# Substitutions in a nanobody designed against a LAGLIDADG homing endonuclease domain-containing protein

Target sequence: MRVSVSRIKIVIFCNEKLGLKTGNKVKQQVDIPNWIKGNLEFEKACMRGLMDTDGCVFHECHNIKGKKYCYPRLSFVTASIPLRNSVVGILQKLHLNPKIRGTNQRYVQIEEKEKIKEYFKLIGSSNPKHLNKLNF

Starting nanobody (VHH) sequence: QVQLVESGGGLVQAGGTLKLSCAASGSISSFYWVAWYRQAPGKQRELVASIYNNGNTDYADSVKGRFTISKDNAENTLYLRMNSLKPEDTAVYYCKALELSYDYYYNYWGQGTQVTVSS

Modelled complex:
């Protein structure tokens, strides 16, 4: 598809305008602009920008009867319910099985190793911290 | 609890036209998006077309210009008009709807309708 809007410009917009950490107030309820919604390539670029800023990739480890089990997690956090819902919508459309987590339901997580791999195939990342934490 | 029922599938010759319908037992105006997926034998289910509650639509590259997604909120029905059908469009077609709320979301899937395109 030929896209007149640069994917890099969409990534930068979502990183700078939607992905601001700490201090974002729930009262404003920021969300993805309507011109991004329903355009899959724009949504992918937006998701990448959001994850580069407010996302985390980590291993969640549990000790059960002396044995340690570690599972990869891809997690995105926001105080904005409209933005959280938009992220869920994108990830559900891509069949990535997102889960809403956390006491205040502010986290969207992909919790299956194969779905995390598919996320990086479809969306990518510019954040070396995320890429270095993956044993793929 | 919403149920989705697809219809309109069948056997058609290459170059032909079909119109699929997906009837919802409840209001479709409340869905965040509704979409058509398809699954050919031995392949993964793939997104064909989507329509958001704001009216925006998108299409897989393989169907752009040939397929049109639409919905009728009064009739609670999602449509897929398929023109210039090709044998590679042969698949089971499913409708899917995503309902989003403040603290939950639900996925609804139809049972599927078979589309077979002969050479």
């Amino acid at each position: 598809m030929r896209v007149s809007v640069s994917r890099i410009k969409i990534v930068i917009f979502c990183n700078e305008k939607l992905g601001l950490k700490t201090g974002n107030k729930v009262k404003q309820q920021v969300d993805i602009p309507n011109w991004i919604k329903g355009n899959l390539e724009f949504e992918k670029a937006c998701m990448r920008g959001l994850m580069d800023t407010d996302g985390c990739v980590f291993h969640e480890c549990h000790n059960i009867k002396g044995k340690k089990y570690c599972y990869p997690r891809l997690s995105f956090v926001t105080a904005s319910i409209p933005l959280r819902n938009s992220v869920v919508g994108i990830l559900q459309k891509l069949h990535l099985n997102p889960k809403i987590r956390g006491t205040n339901q502010r986290y969207v997580q992909i919790e299956e190793k194969e779905k995390i791999k598919e996320y990086f195939k479809l969306i990518g990342s510019s954040n070396p911290k995320h890429l270095n934490k993956l044993n793929f | 609890q919403v149920q989705l029922v697809e219809s309109g599938g069948g056997l058609v010759q290459a170059g032909g036209t079909l119109k699929l319908s997906c009837a919802a037992s409840g209001s479709i105006s409340s869905f965040y998006w509704v979409a058509w997926y398809r699954q050919a034998p031995g392949k993964q289910r793939e997104l064909v077309a989507s329509i958001y509650n704001n009216g925006n639509t998108d299409y897989a590259d393989s169907v752009k210009g040939r397929f049109t997604i639409s919905k009728d909120n009064a009739e609670n029905t999602l449509y897929l008009r398929m023109n210039s059908l090709k044998p590679e469009d042969t698949a089971v077609y499913y409708c899917k709807a995503l309902e989003l709320s403040y603290d939950y979301y639900y996925n609804y899937w139809g049972q599927g309708t078979q589309v077979t395109v002969s050479s």

The site centred on a target helix bearing N85, V88, G89, Q92 and K93, flanked by residues 34–43 and 95–100. All three binder CDRs and part of the framework contacted it. Numbering is sequential along each chain, not by an antibody scheme.

All structures and binding outcomes were computed, and none was measured in an assay. Each variant was made from, and compared with, the best design so far (the reference).

## 1. D58E

Binder D58, in CDR2, lay against target N39 and hydrogen-bonded to the L40 backbone. The substitution was predicted to compromise binding. The variant could not be placed reliably on the target. Glutamate keeps the charge, so its extra methylene probably carried the carboxylate past its partner.

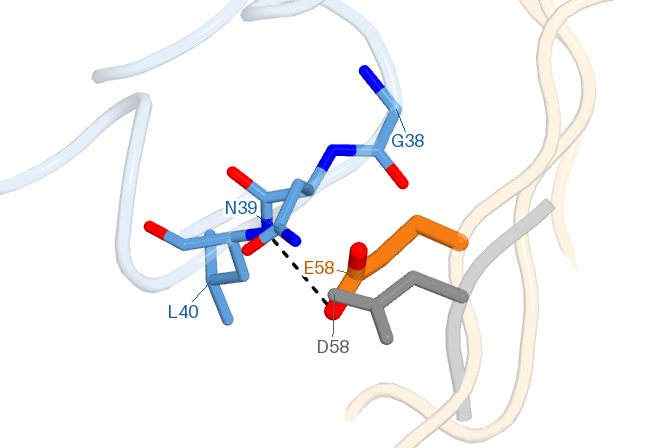
D58E near target G38, N39 and L40, with the old side chain gray, the new one orange and target residues blue. The close-ups each come from a single predicted structure, whose polar contacts are dashed; the text counts only contacts that most of the models share.

## 2. W33Y and L98T

Binder W33 (CDR1) covered target Q92 and K93 and hydrogen-bonded to the G89 backbone, while binder L98 (CDR3) also touched Q92. With both substitutions, the target was expected to find the nanobody a far looser partner. No dependable binding geometry emerged. Both changes reduced nonpolar surface over the helix, and either could have been responsible.

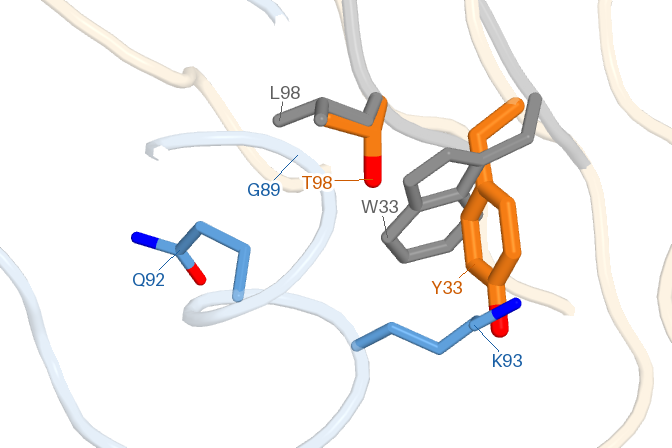
W33Y and L98T, overlaid on the reference pose, with target G89, Q92 and K93.

## 3. K96Q and Y105W

In CDR3, binder K96 hydrogen-bonded to the backbone of target Q92. Binder Y105 rested on target V88, Q92 and I100, with hydrogen bonds to Q92 and the P98 backbone. In the model, the pair left the nanobody much worse at binding. Its placement became uncertain. Glutamine is shorter than lysine and uncharged, and tryptophan is bulkier than tyrosine and lacks its hydroxyl, so both may have disturbed the bonding around Q92.

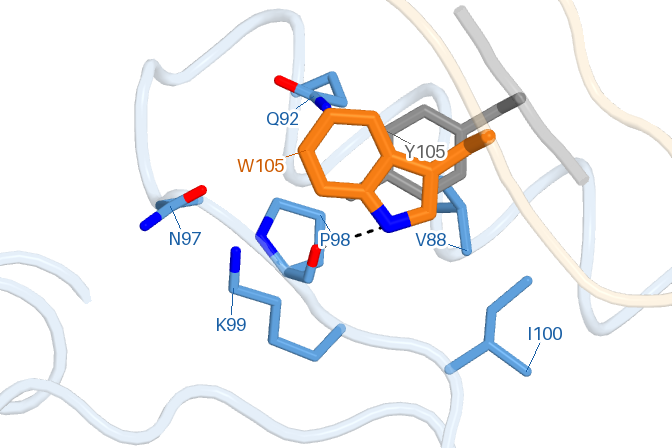
Y105W with target V88, Q92, P98 and I100.

## 4. Y102F and N107Q

In CDR3, binder Y102 touched target I81 and bonded to R84 through its own backbone, while binder N107 hydrogen-bonded to target Q92. Together, the substitutions neither helped nor hurt predicted binding, and they were not retained. F102 kept the backbone bond but lost the I81 contact, and Q107 only grazed target Q92 and N97. The lost contacts apparently contributed little.

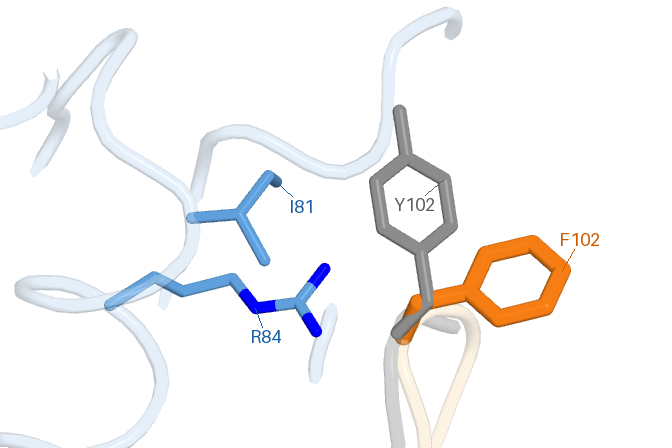
Y102F with target I81 and R84.

## 5. Y32P

Binder Y32, in CDR1, hydrogen-bonded to target S86 and lay over G89. By computation, proline appeared to compromise binding severely. No credible complex was obtained. Proline removes both ring and hydroxyl, and its constrained backbone may also have displaced the neighbouring W33.

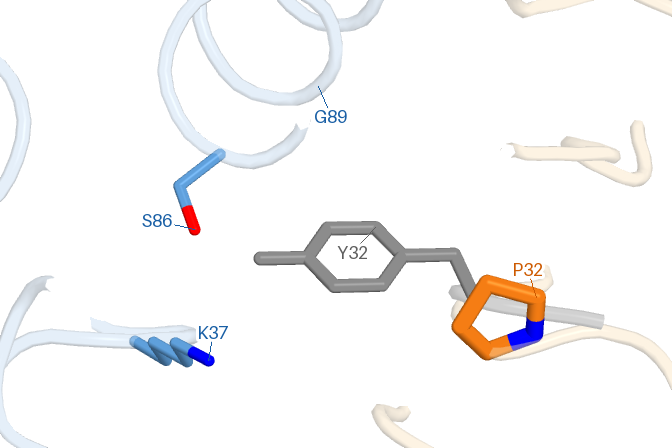
Y32P, overlaid on the reference pose, with target K37, S86 and G89.

## 6. Y105M and N107T

Binder Y105 and N107 both hydrogen-bonded to target Q92, and Y105 also reached V88, P98 and I100. The doubly substituted nanobody was predicted to be a tighter partner and became the reference. M105 retained only nonpolar contact with V88 and Q92, T107 sat against Q92, and binder D58 gained contact with target G38. The contacts did not readily explain a gain despite lost hydrogen bonds, and neither substitution could be credited alone.

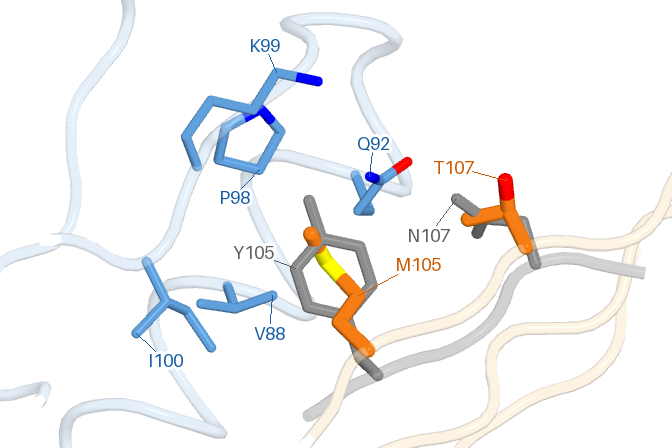
Y105M and N107T with target V88, Q92, P98 and I100.

## 7. D58S

Binder D58 now touched target G38 and N39 and still bonded to the L40 backbone. Serine left the modelled nanobody worse at binding. S58 scarcely reached these three residues, and binder framework Y37 lost a contact with target H95. Since the longer glutamate had also fared worse, this position seemed to need a hydrogen-bond acceptor with aspartate's reach.

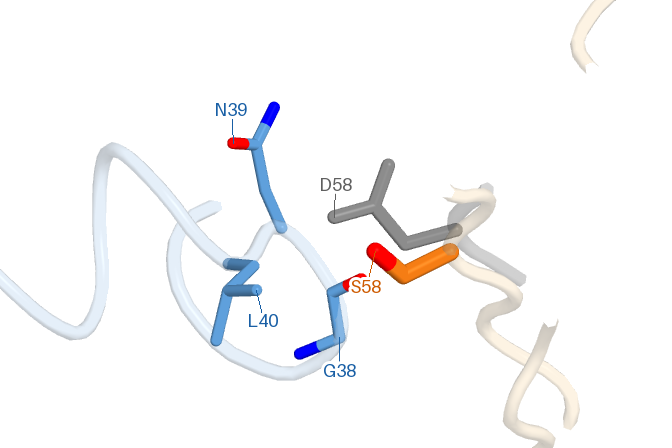
D58S with target G38, N39 and L40.

## 8. L100I and M105Y

Binder L100 (CDR3) lay on target N85 and V88, and binder M105 on V88 and Q92. The pair helped predicted binding, and this variant became the reference. Binder I100 kept leucine's contacts, while the restored Y105 reached target P98 and I100 and regained both hydrogen bonds. Tyrosine's fuller fit was a plausible cause, although isoleucine may have contributed. The variant differed from the start only by L100I and N107T.

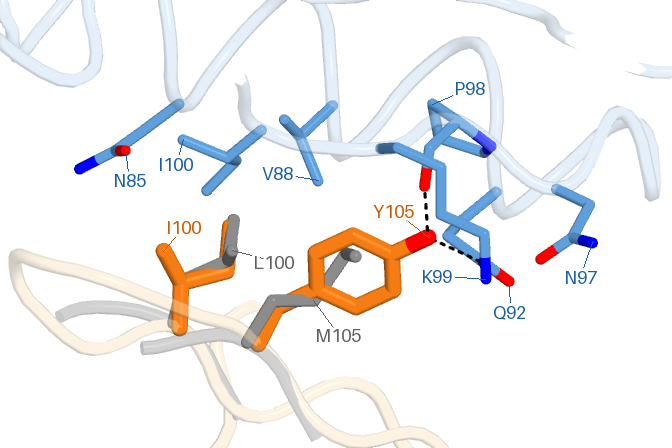
L100I and M105Y with target N85, V88, Q92, P98 and I100.

## 9. W33S and Y104F

Binder W33 still engaged target G89, Q92 and K93, whereas binder Y104 (CDR3) only brushed target I100. The calculations indicated a large loss of binding. The variant's position on the target was unresolved. Removing the indole was the likelier cause, given Y104's marginal contact and the earlier result with W33Y, though W33 was never changed alone.

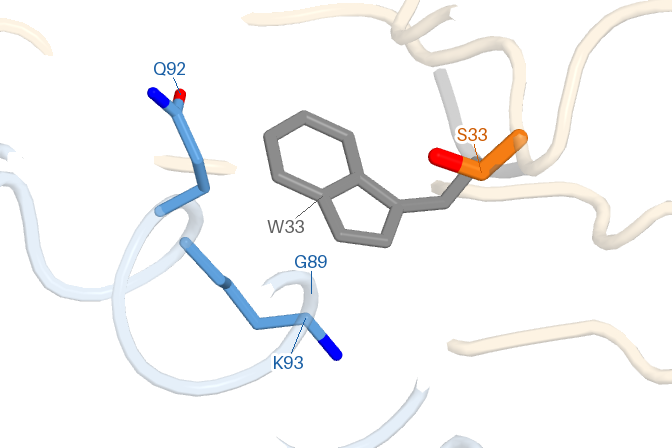
W33S with target G89, Q92 and K93.

## 10. I100V and Y105F

Binder I100 contacted target N85 and V88, and the Y105 hydroxyl served the bonds to target Q92 and P98. With these substitutions, the target was expected to find the nanobody a looser partner. V100 no longer reached V88, F105 kept its packing but lost both hydrogen bonds, and binder L98 lost contact with Q92. The missing methyl group and the missing hydroxyl may each have mattered.

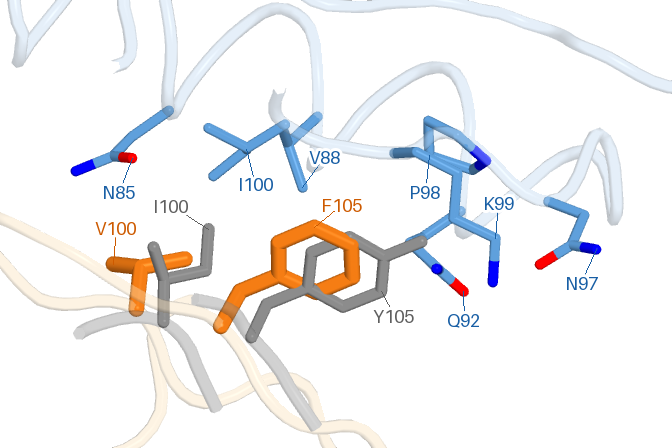
I100V and Y105F with target N85, V88, Q92, P98 and I100.

## 11. Y52Q and N56W

In CDR2, binder Y52 lay against target K37, G38 and K93 and hydrogen-bonded to E43 and K93. Binder N56 bonded to the backbone of target N34 and K37. In the model, the pair left the nanobody far worse at binding. No trustworthy arrangement was found. Glutamine probably could not replace the ring's packing, and tryptophan was unlikely to reproduce the small amide's two bonds.

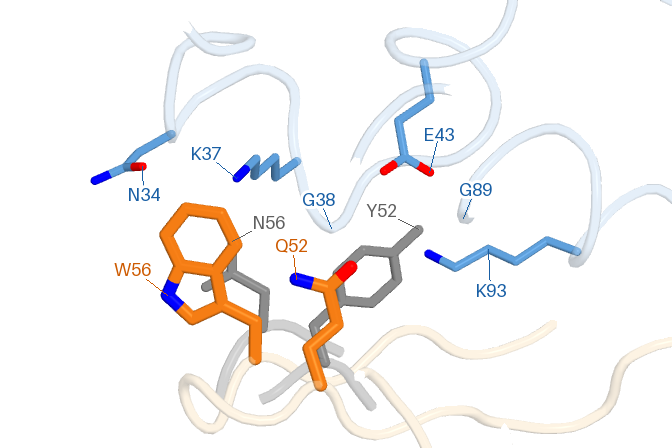
Y52Q and N56W with target N34, K37, G38, E43 and K93.

## 12. I100H and S101N

Binder I100 rested on target N85 and V88, and the backbone of binder S101 bonded to target R84. These substitutions greatly hurt predicted binding. The modelled complex was too uncertain to read. Histidine placed a polar ring where an aliphatic group had met V88, and asparagine may have altered the loop's shape.

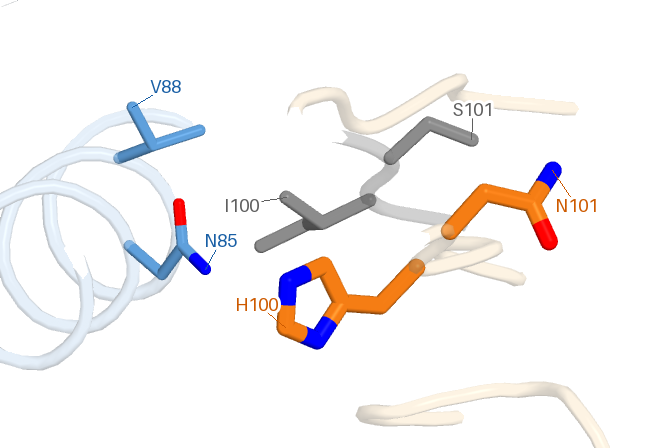
I100H and S101N, overlaid on the reference pose, with target N85 and V88.

## 13. K96R and Y105W

Binder K96 hydrogen-bonded to target Q92 and H95, and binder Y105 spanned target V88, Q92, P98 and I100. The pair was computed to compromise binding heavily. The variant could not be positioned with confidence. Both W105 variants had fared badly, suggesting that the indole fitted poorly, but both also replaced K96, so the two effects remained entangled.

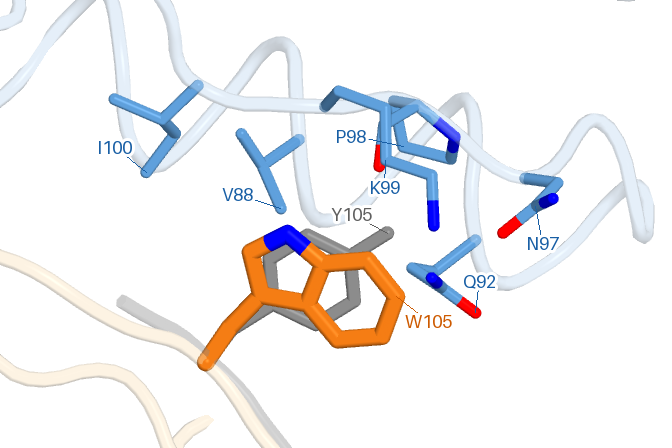
Y105W with target V88, Q92, P98 and I100.

## 14. S101T

Binder S101 engaged target R84 through a backbone hydrogen bond. Threonine was predicted to make the nanobody a tighter partner, and the variant became the reference. T101 kept that bond and added no contact. Its β-branched side chain may have steadied CDR3, an inference the contacts could not confirm.

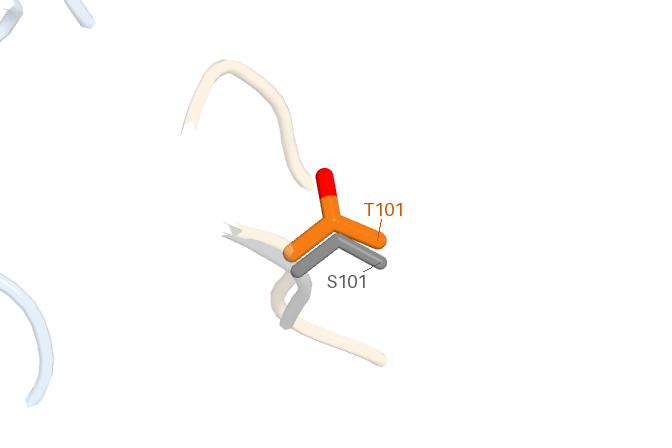
Close-up of S101T, with no target residue near enough to be drawn.

## 15. Y52N and I100W

Binder Y52 bridged target K37, G38, E43 and K93, while binder I100 lay on target N85 and V88. The pair left the modelled nanobody much worse at binding. No reliable placement remained. Asparagine was probably too short to span tyrosine's partners, and tryptophan may have crowded the helix.

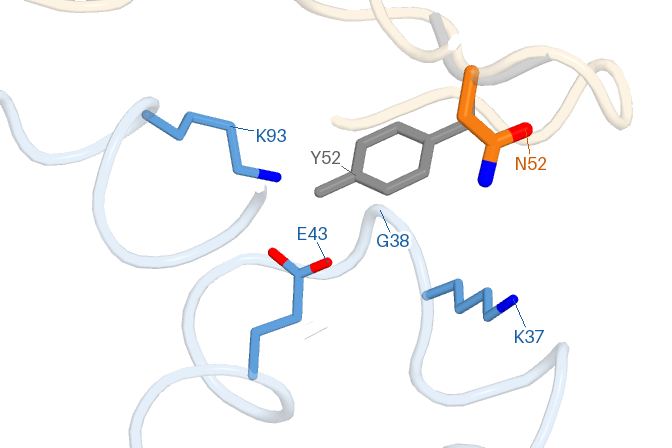
Y52N, overlaid on the reference pose, with target K37, G38, E43 and K93.

## Final design and preferences of the target

Variant 14 was the best overall. It carried L100I, S101T and N107T, had a confidently modelled interface, and was predicted to bind far better than the starting nanobody.

Final sequence: QVQLVESGGGLVQAGGTLKLSCAASGSISSFYWVAWYRQAPGKQRELVASIYNNGNTDYADSVKGRFTISKDNAENTLYLRMNSLKPEDTAVYYCKALEITYDYYYTYWGQGTQVTVSS

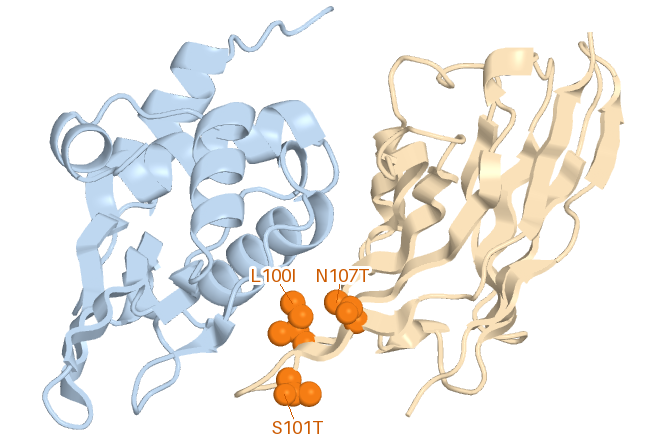
The final complex, with the target pale blue, the binder pale orange and side chains differing from the start as orange spheres.

The predictions favored aromatic side chains that both packed and hydrogen-bonded along the target helix: binder Y32 at S86 and G89, W33 at G89, Q92 and K93, Y52 at E43 and K93, and Y105 at V88, Q92 and P98. Target backbone groups were best served by binder N56, D58 and K96.

In CDR3, the predictions favored a leucine-sized aliphatic residue at binder position 100 against target V88, and threonine at 101 and 107. Of the retained substitutions, only S101T was tested alone.

They disfavored proline at binder position 32 and a longer or shorter residue at 58. On the weaker evidence of paired substitutions, they also disfavored smaller residues at 33 and 52, replacement of K96, rings or valine at 100, and tryptophan at 56 or 105.